A helical minibinder against archaeal elongation factor 1-beta

The starting design was a 72-residue minibinder that met its target, an archaeal elongation factor 1-beta, mainly through its second and third helices.

Target: MAAQVIITFKIMPSSPEIDLKKIEKDAGKVLSKVGVIAKVETNPIAFGLKELLIYLVSDEAKGSPDEAEKELSKIKGVESVEIVDVRRTVEDEVKKFNK

Starting binder: SSVEREFFRFMYDAIARRSPTGRAVVKRMRRLFRRREMTLRELMEQALRDLRDIEGFDRRARRRLRRILRRV

Co-folded model of the target and the binder:
């Protein structure tokens, strides 16, 4: 059973008019190099801003999540990126995200 | 104005210094104010009503913001 981690990235757009689907697509290009995106959520915050949460399943020894975070911060329309959770998981937990 | 400076300094110290999310929210509030899309009163009232899960915006911070709001 392979040891995997679920890394949760929180991405804030610079304004409410920014297309979160475009950011998600661009983030996918960055994160697919590190792992598999298991889930994406959007949640309202305030003042019309919404957060984008991306749950990435990655091998524990693979890549630096900090470097992925830096790359995500360069995406047009992204105000901030933050890693808000890192959890070790097993194969069965990953399947819950893929439903 | 004095209340304007106090409000934005307070919000910066309370949440913007604590997290990237807090920084994004304060930047958004400043933009809304500069573009005259919201007044200081409207910004403070919406912050008290709607901000959730932002590091630093706890009960003490909310109480202090209410004191600033009374002056506008």
């Amino acid at each position: 059973m392979a040891a995997q981690v679920i890394i949760t990235f929180k991405i804030m757009p610079s304004s409410p008019e920014i297309d979160l689907k475009k950011i998600e697509k661009d983030a996918g290009k960055v994160l697919s190099k590190v792992g598999v995106i298991a889930k994406v959520e959007t949640n309202p915050i305030a003042f019309g801003l919404k957060e984008l949460l991306i749950y990435l399943v990655s091998d524990e020894a693979k890549g630096s999540p900090d470097e992925a975070e830096k790359e995500l911060s360069k995406i047009k329309g992204v105000e901030s990126v933050e890693i808000v959770d890192v959890r070790r998981t097993v194969e069965d937990e990953v399947k819950k995200f893929n439903k | 104005s004095s209340v304007e400076r106090e409000f934005f300094r307070f919000m910066y110290d309370a949440i913007a210094r604590r997290s990237p999310t807090g920084r994004a929210v304060v930047k958004r509030m400043r933009r809304l104010f500069r573009r005259r899309e919201m007044t200081l009163r409207e910004l403070m009232e919406q912050a008290l009503r709607d901000l959730r899960d932002i590091e630093g915006f706890d009960r003490r911070a909310r109480r202090r913001l209410r004191r600033i709001l009374r002056r506008v």

The binder's helix 2 lay across the target's strands, touching Met12, Leu49, Glu79 and Glu82, and reached the loop residue Pro16. Side chains from both helices and the loop between them gathered around the target's Phe47. All structures and binding outcomes here were computed, and none has been measured.

Round 1. K27M replaced a helix 2 lysine that lay against the target's Glu79 and formed a salt bridge with it. The predicted effect on binding was negative. Methionine only grazed Glu79, and the loss of the charge pair was the likely cost.

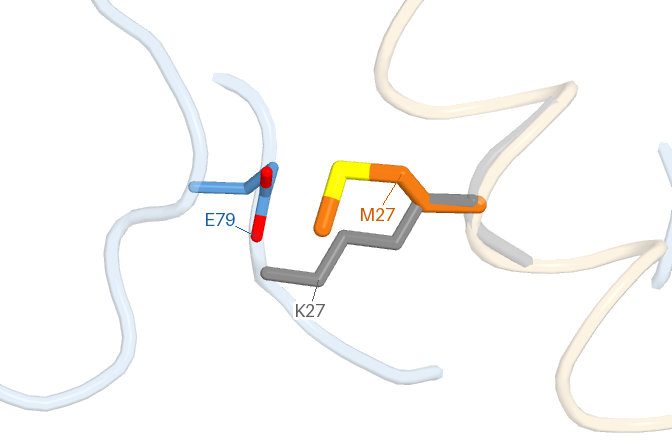
K27M beside the target's Glu79, with the old side chain gray, the new one orange and target residues blue, as in all the close-ups. Only one of the repeated predictions is pictured each time, with dashes for its possible hydrogen bonds; the text follows the consensus of the predictions, so the two can differ.

Round 2. P20A changed the helix 2 proline that rested on the target's Glu82. Introducing it decreased the predicted affinity. Alanine kept that contact and made backbone hydrogen bonds to the target's Ser80 and Glu82, while the binder's Thr21 gained one to the target's Lys10. These contacts do not explain the decline; proline's rigidity may have mattered.

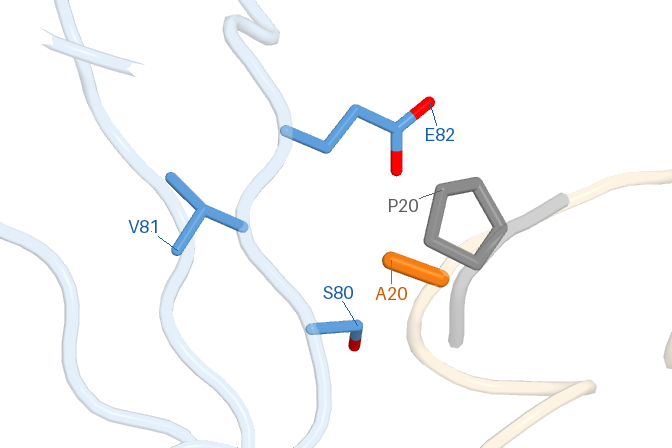
P20A with the target's Ser80, Val81 and Glu82.

Round 3. T21L and L43Y altered a helix 2 threonine touching the target's Met12 and a helix 3 leucine touching its Phe47. Modelled affinity fell sharply relative to the best design so far. No reliable bound arrangement emerged. Either larger side chain might have crowded the interface, but their effects could not be separated.

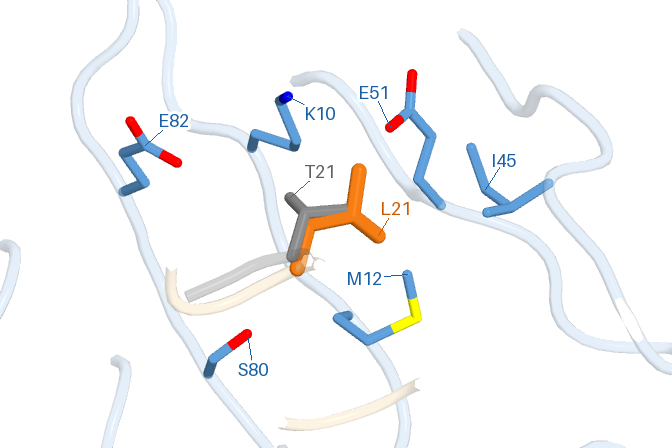
T21L with nearby target residues, including Lys10, Met12 and Glu82.

Round 4. A24K put a long, charged side chain on helix 2, where alanine had rested on the target's Met12. In silico, affinity dropped far below that of the best design so far. Lysine reached both Met12 and Glu79, but the binder's Pro20 lost the target's Glu82. It may have been too long for the space and shifted the helix.

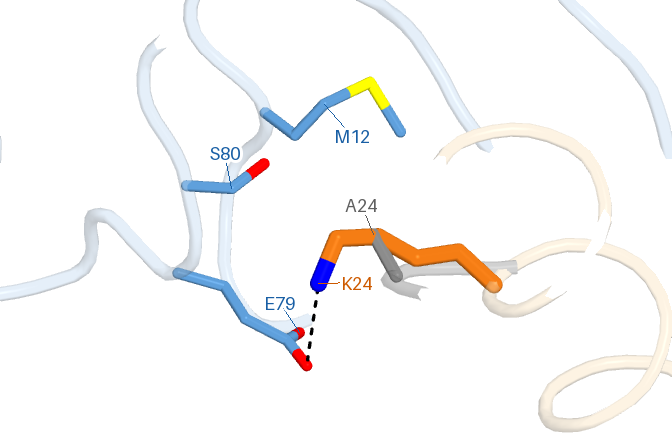
A24K with the target's Met12, Glu79 and Ser80.

Round 5. D50E lengthened a helix 3 aspartate that only brushed the target's Ile45. The mutation was predicted to benefit binding and was carried forward. Glutamate lay against the target's Ala46 and hydrogen-bonded to the backbone of Phe47, which the binder's Ala47 now also touched. The extra methylene probably brought the carboxylate within reach of that backbone.

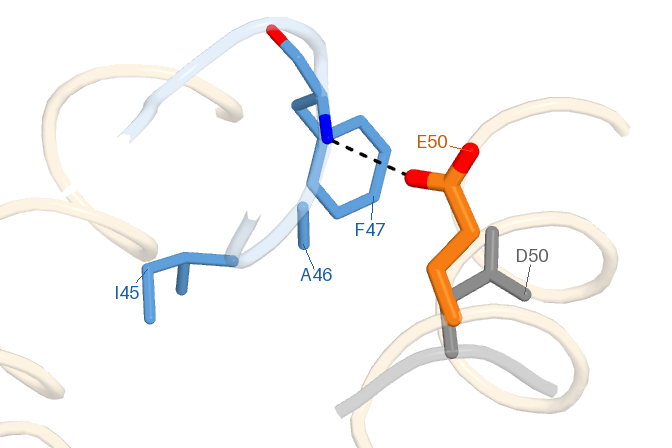
D50E with the target's Ile45, Ala46 and Phe47.

Round 6. Q46W exchanged a helix 3 glutamine lying against the target's Phe47 for tryptophan. The computed effect on binding was strongly negative. The binder could no longer be placed with confidence, perhaps because the indole had no room among the side chains already surrounding Phe47.

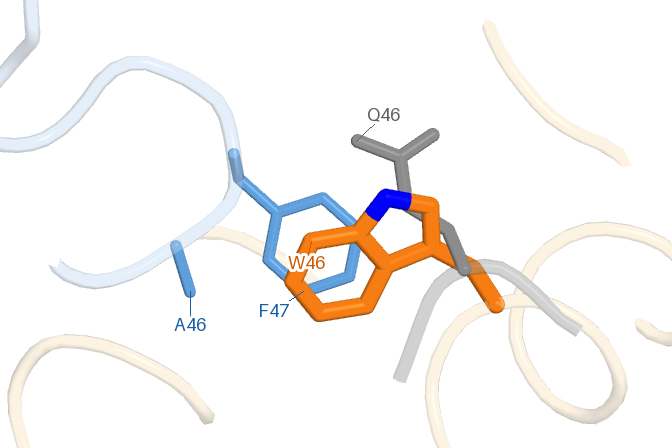
Q46W with the target's Ala46 and Phe47.

Round 7. L32F made an aromatic residue of the helix 2 leucine that met the target's Phe47. Introducing it greatly decreased the predicted affinity. The new ring still touched Phe47, and the binder's Pro20 picked up the target's Ser80. However, the binder's Ala24 lost Met12 and its Arg28 lost a hydrogen bond to the Phe47 backbone, suggesting that the ring displaced helix 2.

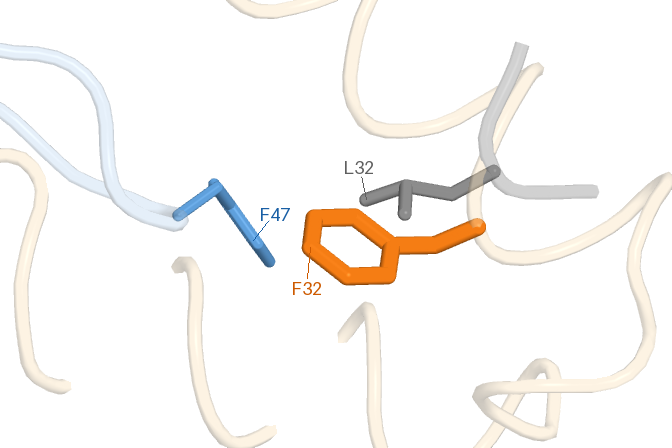
L32F beside the target's Phe47.

Round 8. E50Y replaced the glutamate that touched the target's Ala46 and bonded to the Phe47 backbone, and I54V shortened a loop residue that skimmed the target's Ile45. Modelled affinity decreased relative to the best design so far. Tyrosine lay on Ile45 and Ala46 without the hydrogen bond, valine made no lasting contact, and the binder's Ala47 left Phe47. The missing bond was a plausible cause, though neither mutation was tested alone.

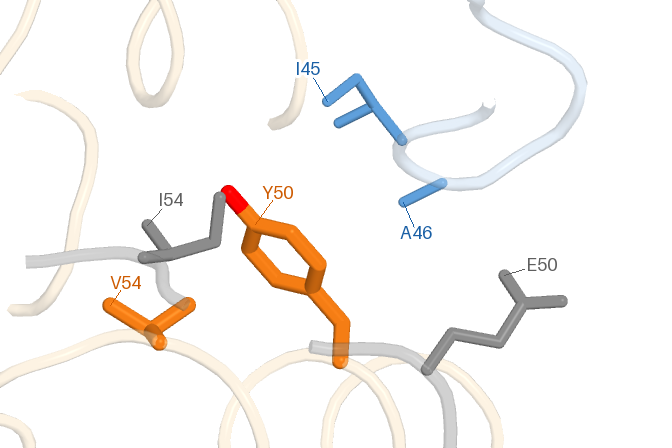
E50Y and I54V with the target's Ile45 and Ala46, the old binder laid onto the new pose.

Round 9. L43I moved the branch point of the helix 3 leucine next to the target's Phe47. In silico, affinity was on par with the best design so far, which was retained. Isoleucine kept the contact, so an aliphatic side chain of the same size apparently served equally well.

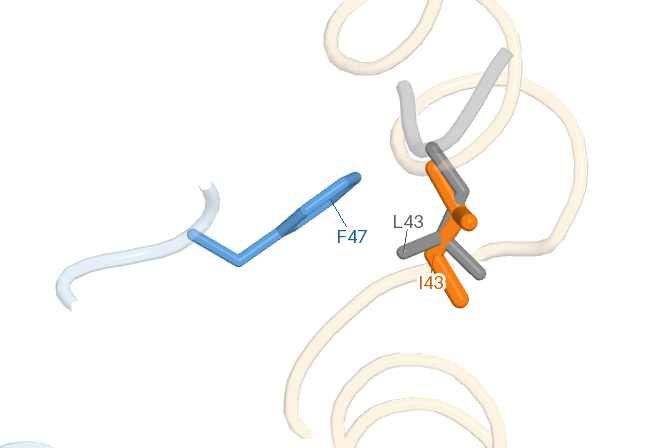
L43I beside the target's Phe47.

Round 10. L43W enlarged that same leucine beside the target's Phe47, while E50V removed the glutamate that met Ala46 and bonded to the Phe47 backbone. The pair was predicted to be highly detrimental to binding, and no dependable pose was found. As in round 3, an aromatic residue at position 43 may have caused crowding, but valine's inability to replace the hydrogen bond could also have been responsible.

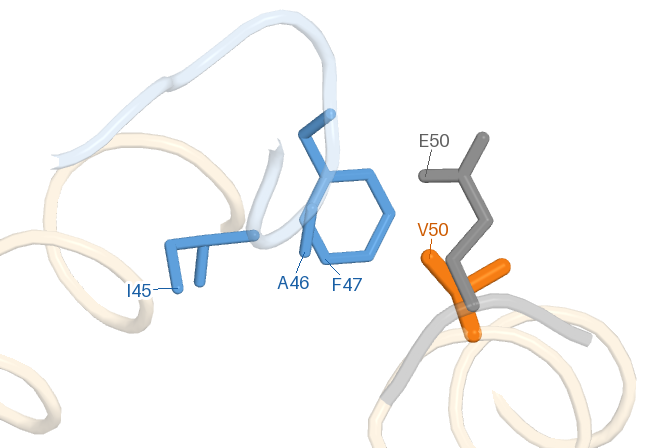
E50V with the target's Ile45, Ala46 and Phe47.

Round 11. R28Q replaced a helix 2 arginine that touched the target's Pro16 and Leu49 and hydrogen-bonded to the Phe47 backbone. The predicted effect on binding was positive, and the mutation joined D50E in the best design so far. Glutamine kept Pro16 and Leu49 but gave up the bond, while the binder's Arg31 gained one to the backbone of the target's Ser14. The shorter, neutral side chain may have let the helix settle closer to that loop.

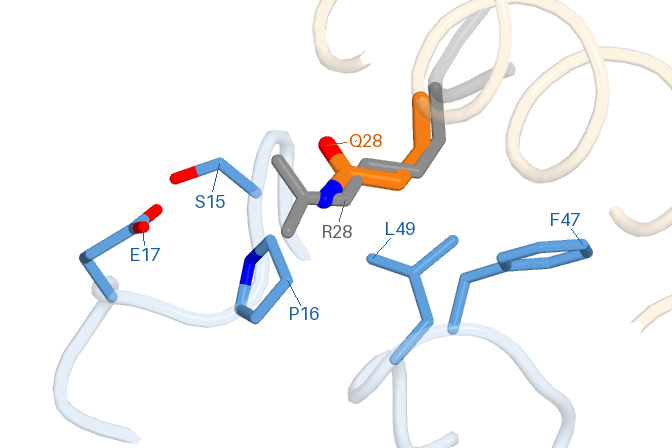
R28Q with target residues including Pro16, Phe47 and Leu49.

Round 12. T21S removed a methyl group from the helix 2 threonine, which by then hydrogen-bonded to the target's Lys10 as well as touching Met12. Introducing it lowered the predicted affinity steeply. Serine lost both contacts and bonded to the target's Glu82 instead, and the binder's Arg23 formed a salt bridge with Glu79. Threonine's compact, branched shape probably filled the space by Met12 while aiming the hydroxyl at Lys10.

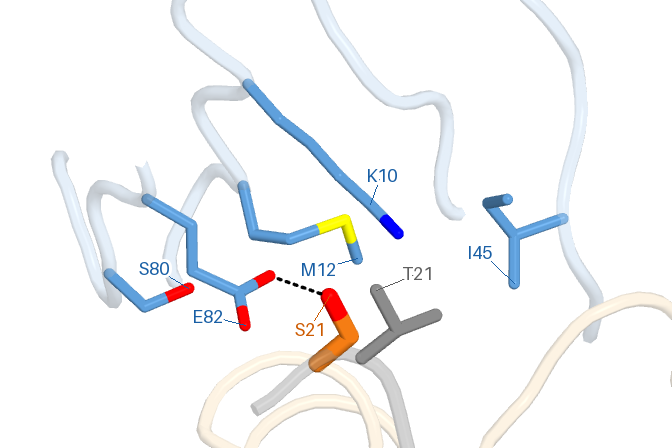
T21S with target residues including Lys10, Met12 and Glu82.

Round 13. A24V enlarged the helix 2 alanine, then only in faint contact with the target's Met12, Leu49 and Glu79, and I54M changed the loop residue skimming its Ile45. Modelled affinity increased over the best design so far, and both mutations were kept. Valine sat against all three of its target neighbours, whereas methionine still only grazed Ile45. Valine may have filled a gap too small for lysine, although the gain could be credited only to the pair.

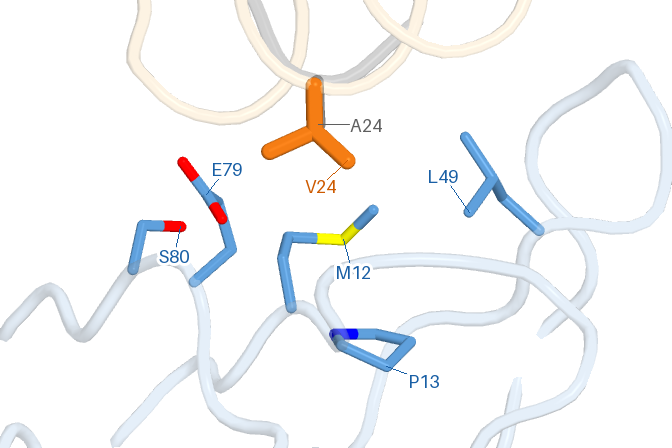
A24V with target residues including Met12, Leu49 and Glu79.

Round 14. L51E put a charge in the loop after helix 3, where leucine had covered the target's Ala46. In silico, affinity declined relative to the best design so far. Glutamate made no stable contact, though the binder's Val25 now reached Ala46. A carboxylate was presumably a poor partner for this small nonpolar side chain.

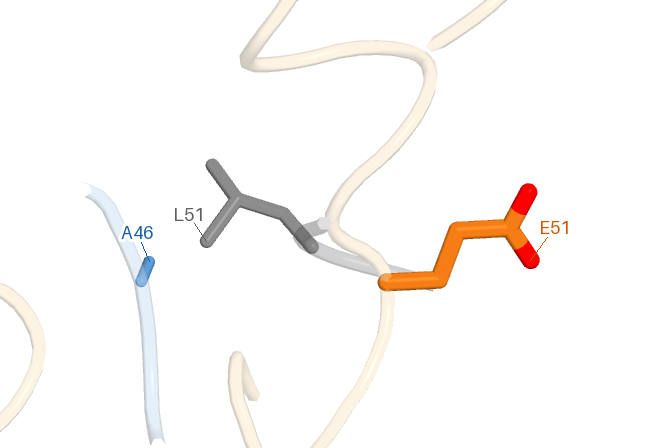
L51E beside the target's Ala46.

Round 15. M38F changed the methionine that touched the target's Phe47 from the loop between helices 2 and 3. The mutation was predicted to be neutral for binding and was not adopted. Phenylalanine kept the contact, suggesting that the loop had room for a ring but gained little from it.

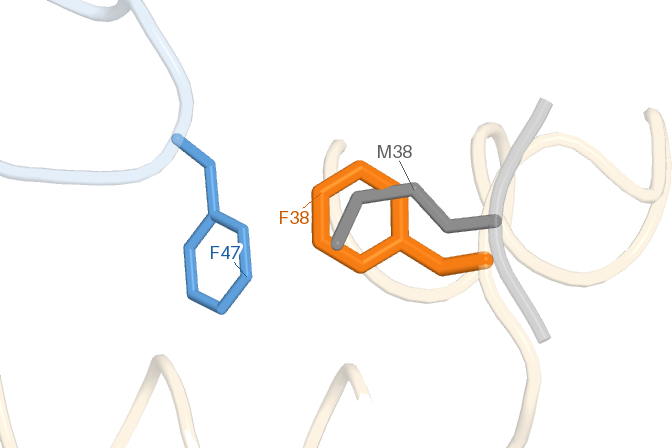
M38F beside the target's Phe47.

Round 16. M38G removed that same methionine side chain from beside the target's Phe47. The computed effect on binding was about neutral, and methionine stayed. Glycine had no persistent contact with the target, so this position probably contributed little whichever residue occupied it.

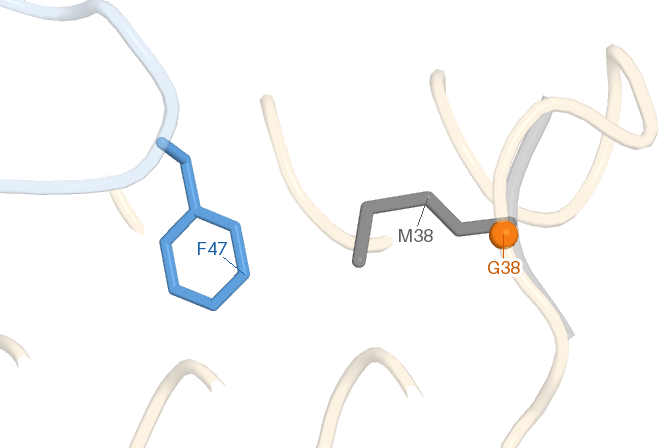
M38G beside the target's Phe47.

Round 17. L32E and A47E placed glutamates in helices 2 and 3, where leucine and alanine had both touched the target's Phe47. Introducing them greatly reduced the predicted affinity. The binder's Glu32 scarcely reached the ring, its Glu47 remained against it, and its Glu50 lost both the target's Ala46 and the backbone hydrogen bond. Charges around a nonpolar ring were likely unfavorable, as was possible repulsion of Glu50, but neither mutation was isolated.

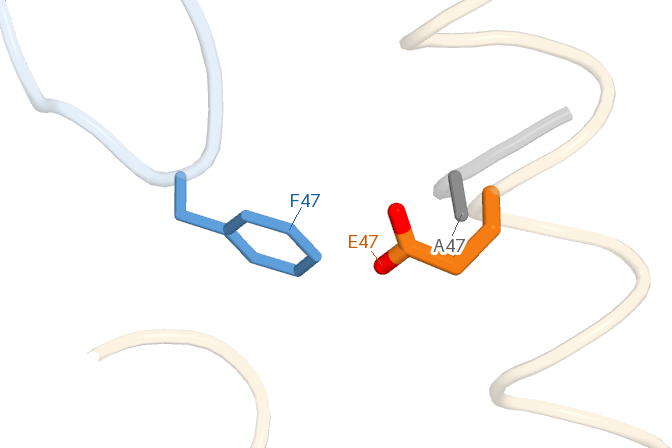
A47E beside the target's Phe47.

The best design overall came from round 13 and carried A24V, R28Q, D50E and I54M. Its interface was modelled with confidence, and its predicted binding was far better than that of the starting design.

Final binder: SSVEREFFRFMYDAIARRSPTGRVVVKQMRRLFRRREMTLRELMEQALRELRDMEGFDRRARRRLRRILRRV

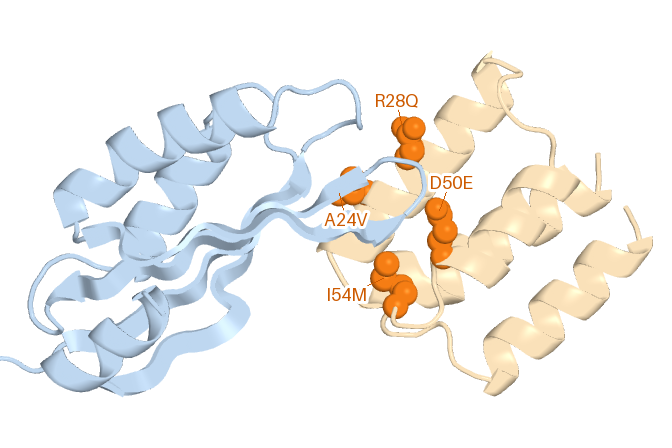
The final complex, with the target pale blue, the binder pale orange and the side chains that differ from the start as orange spheres.

The predictions favored a snug, largely nonpolar pocket for the target's Phe47, lined by the binder's Val25, Met29, Leu32, Leu43, Gln46 and Ala47. Isoleucine was acceptable at position 43, and position 38 tolerated both a ring and no side chain. At the pocket's edge, they favored Glu50 for its bond to the target's backbone and a hydrophobic Leu51 over the target's Ala46.

Along the binder's helix 2, they favored Pro20 against the target's Glu82, Thr21 for both Lys10 and Met12, and a positive Lys27 opposite Glu79. A neutral Gln28 suited the target's Pro16 and Leu49, and a compact hydrophobic Val24 appeared to suit Met12, though it was tested only alongside I54M. The predictions argued against aromatic residues at binder positions 32 and 46, lysine at 24, serine at 21 and glutamate at 51. On the weaker evidence of paired mutations, they also disfavored aromatics at 43 and added acids lining the Phe47 pocket.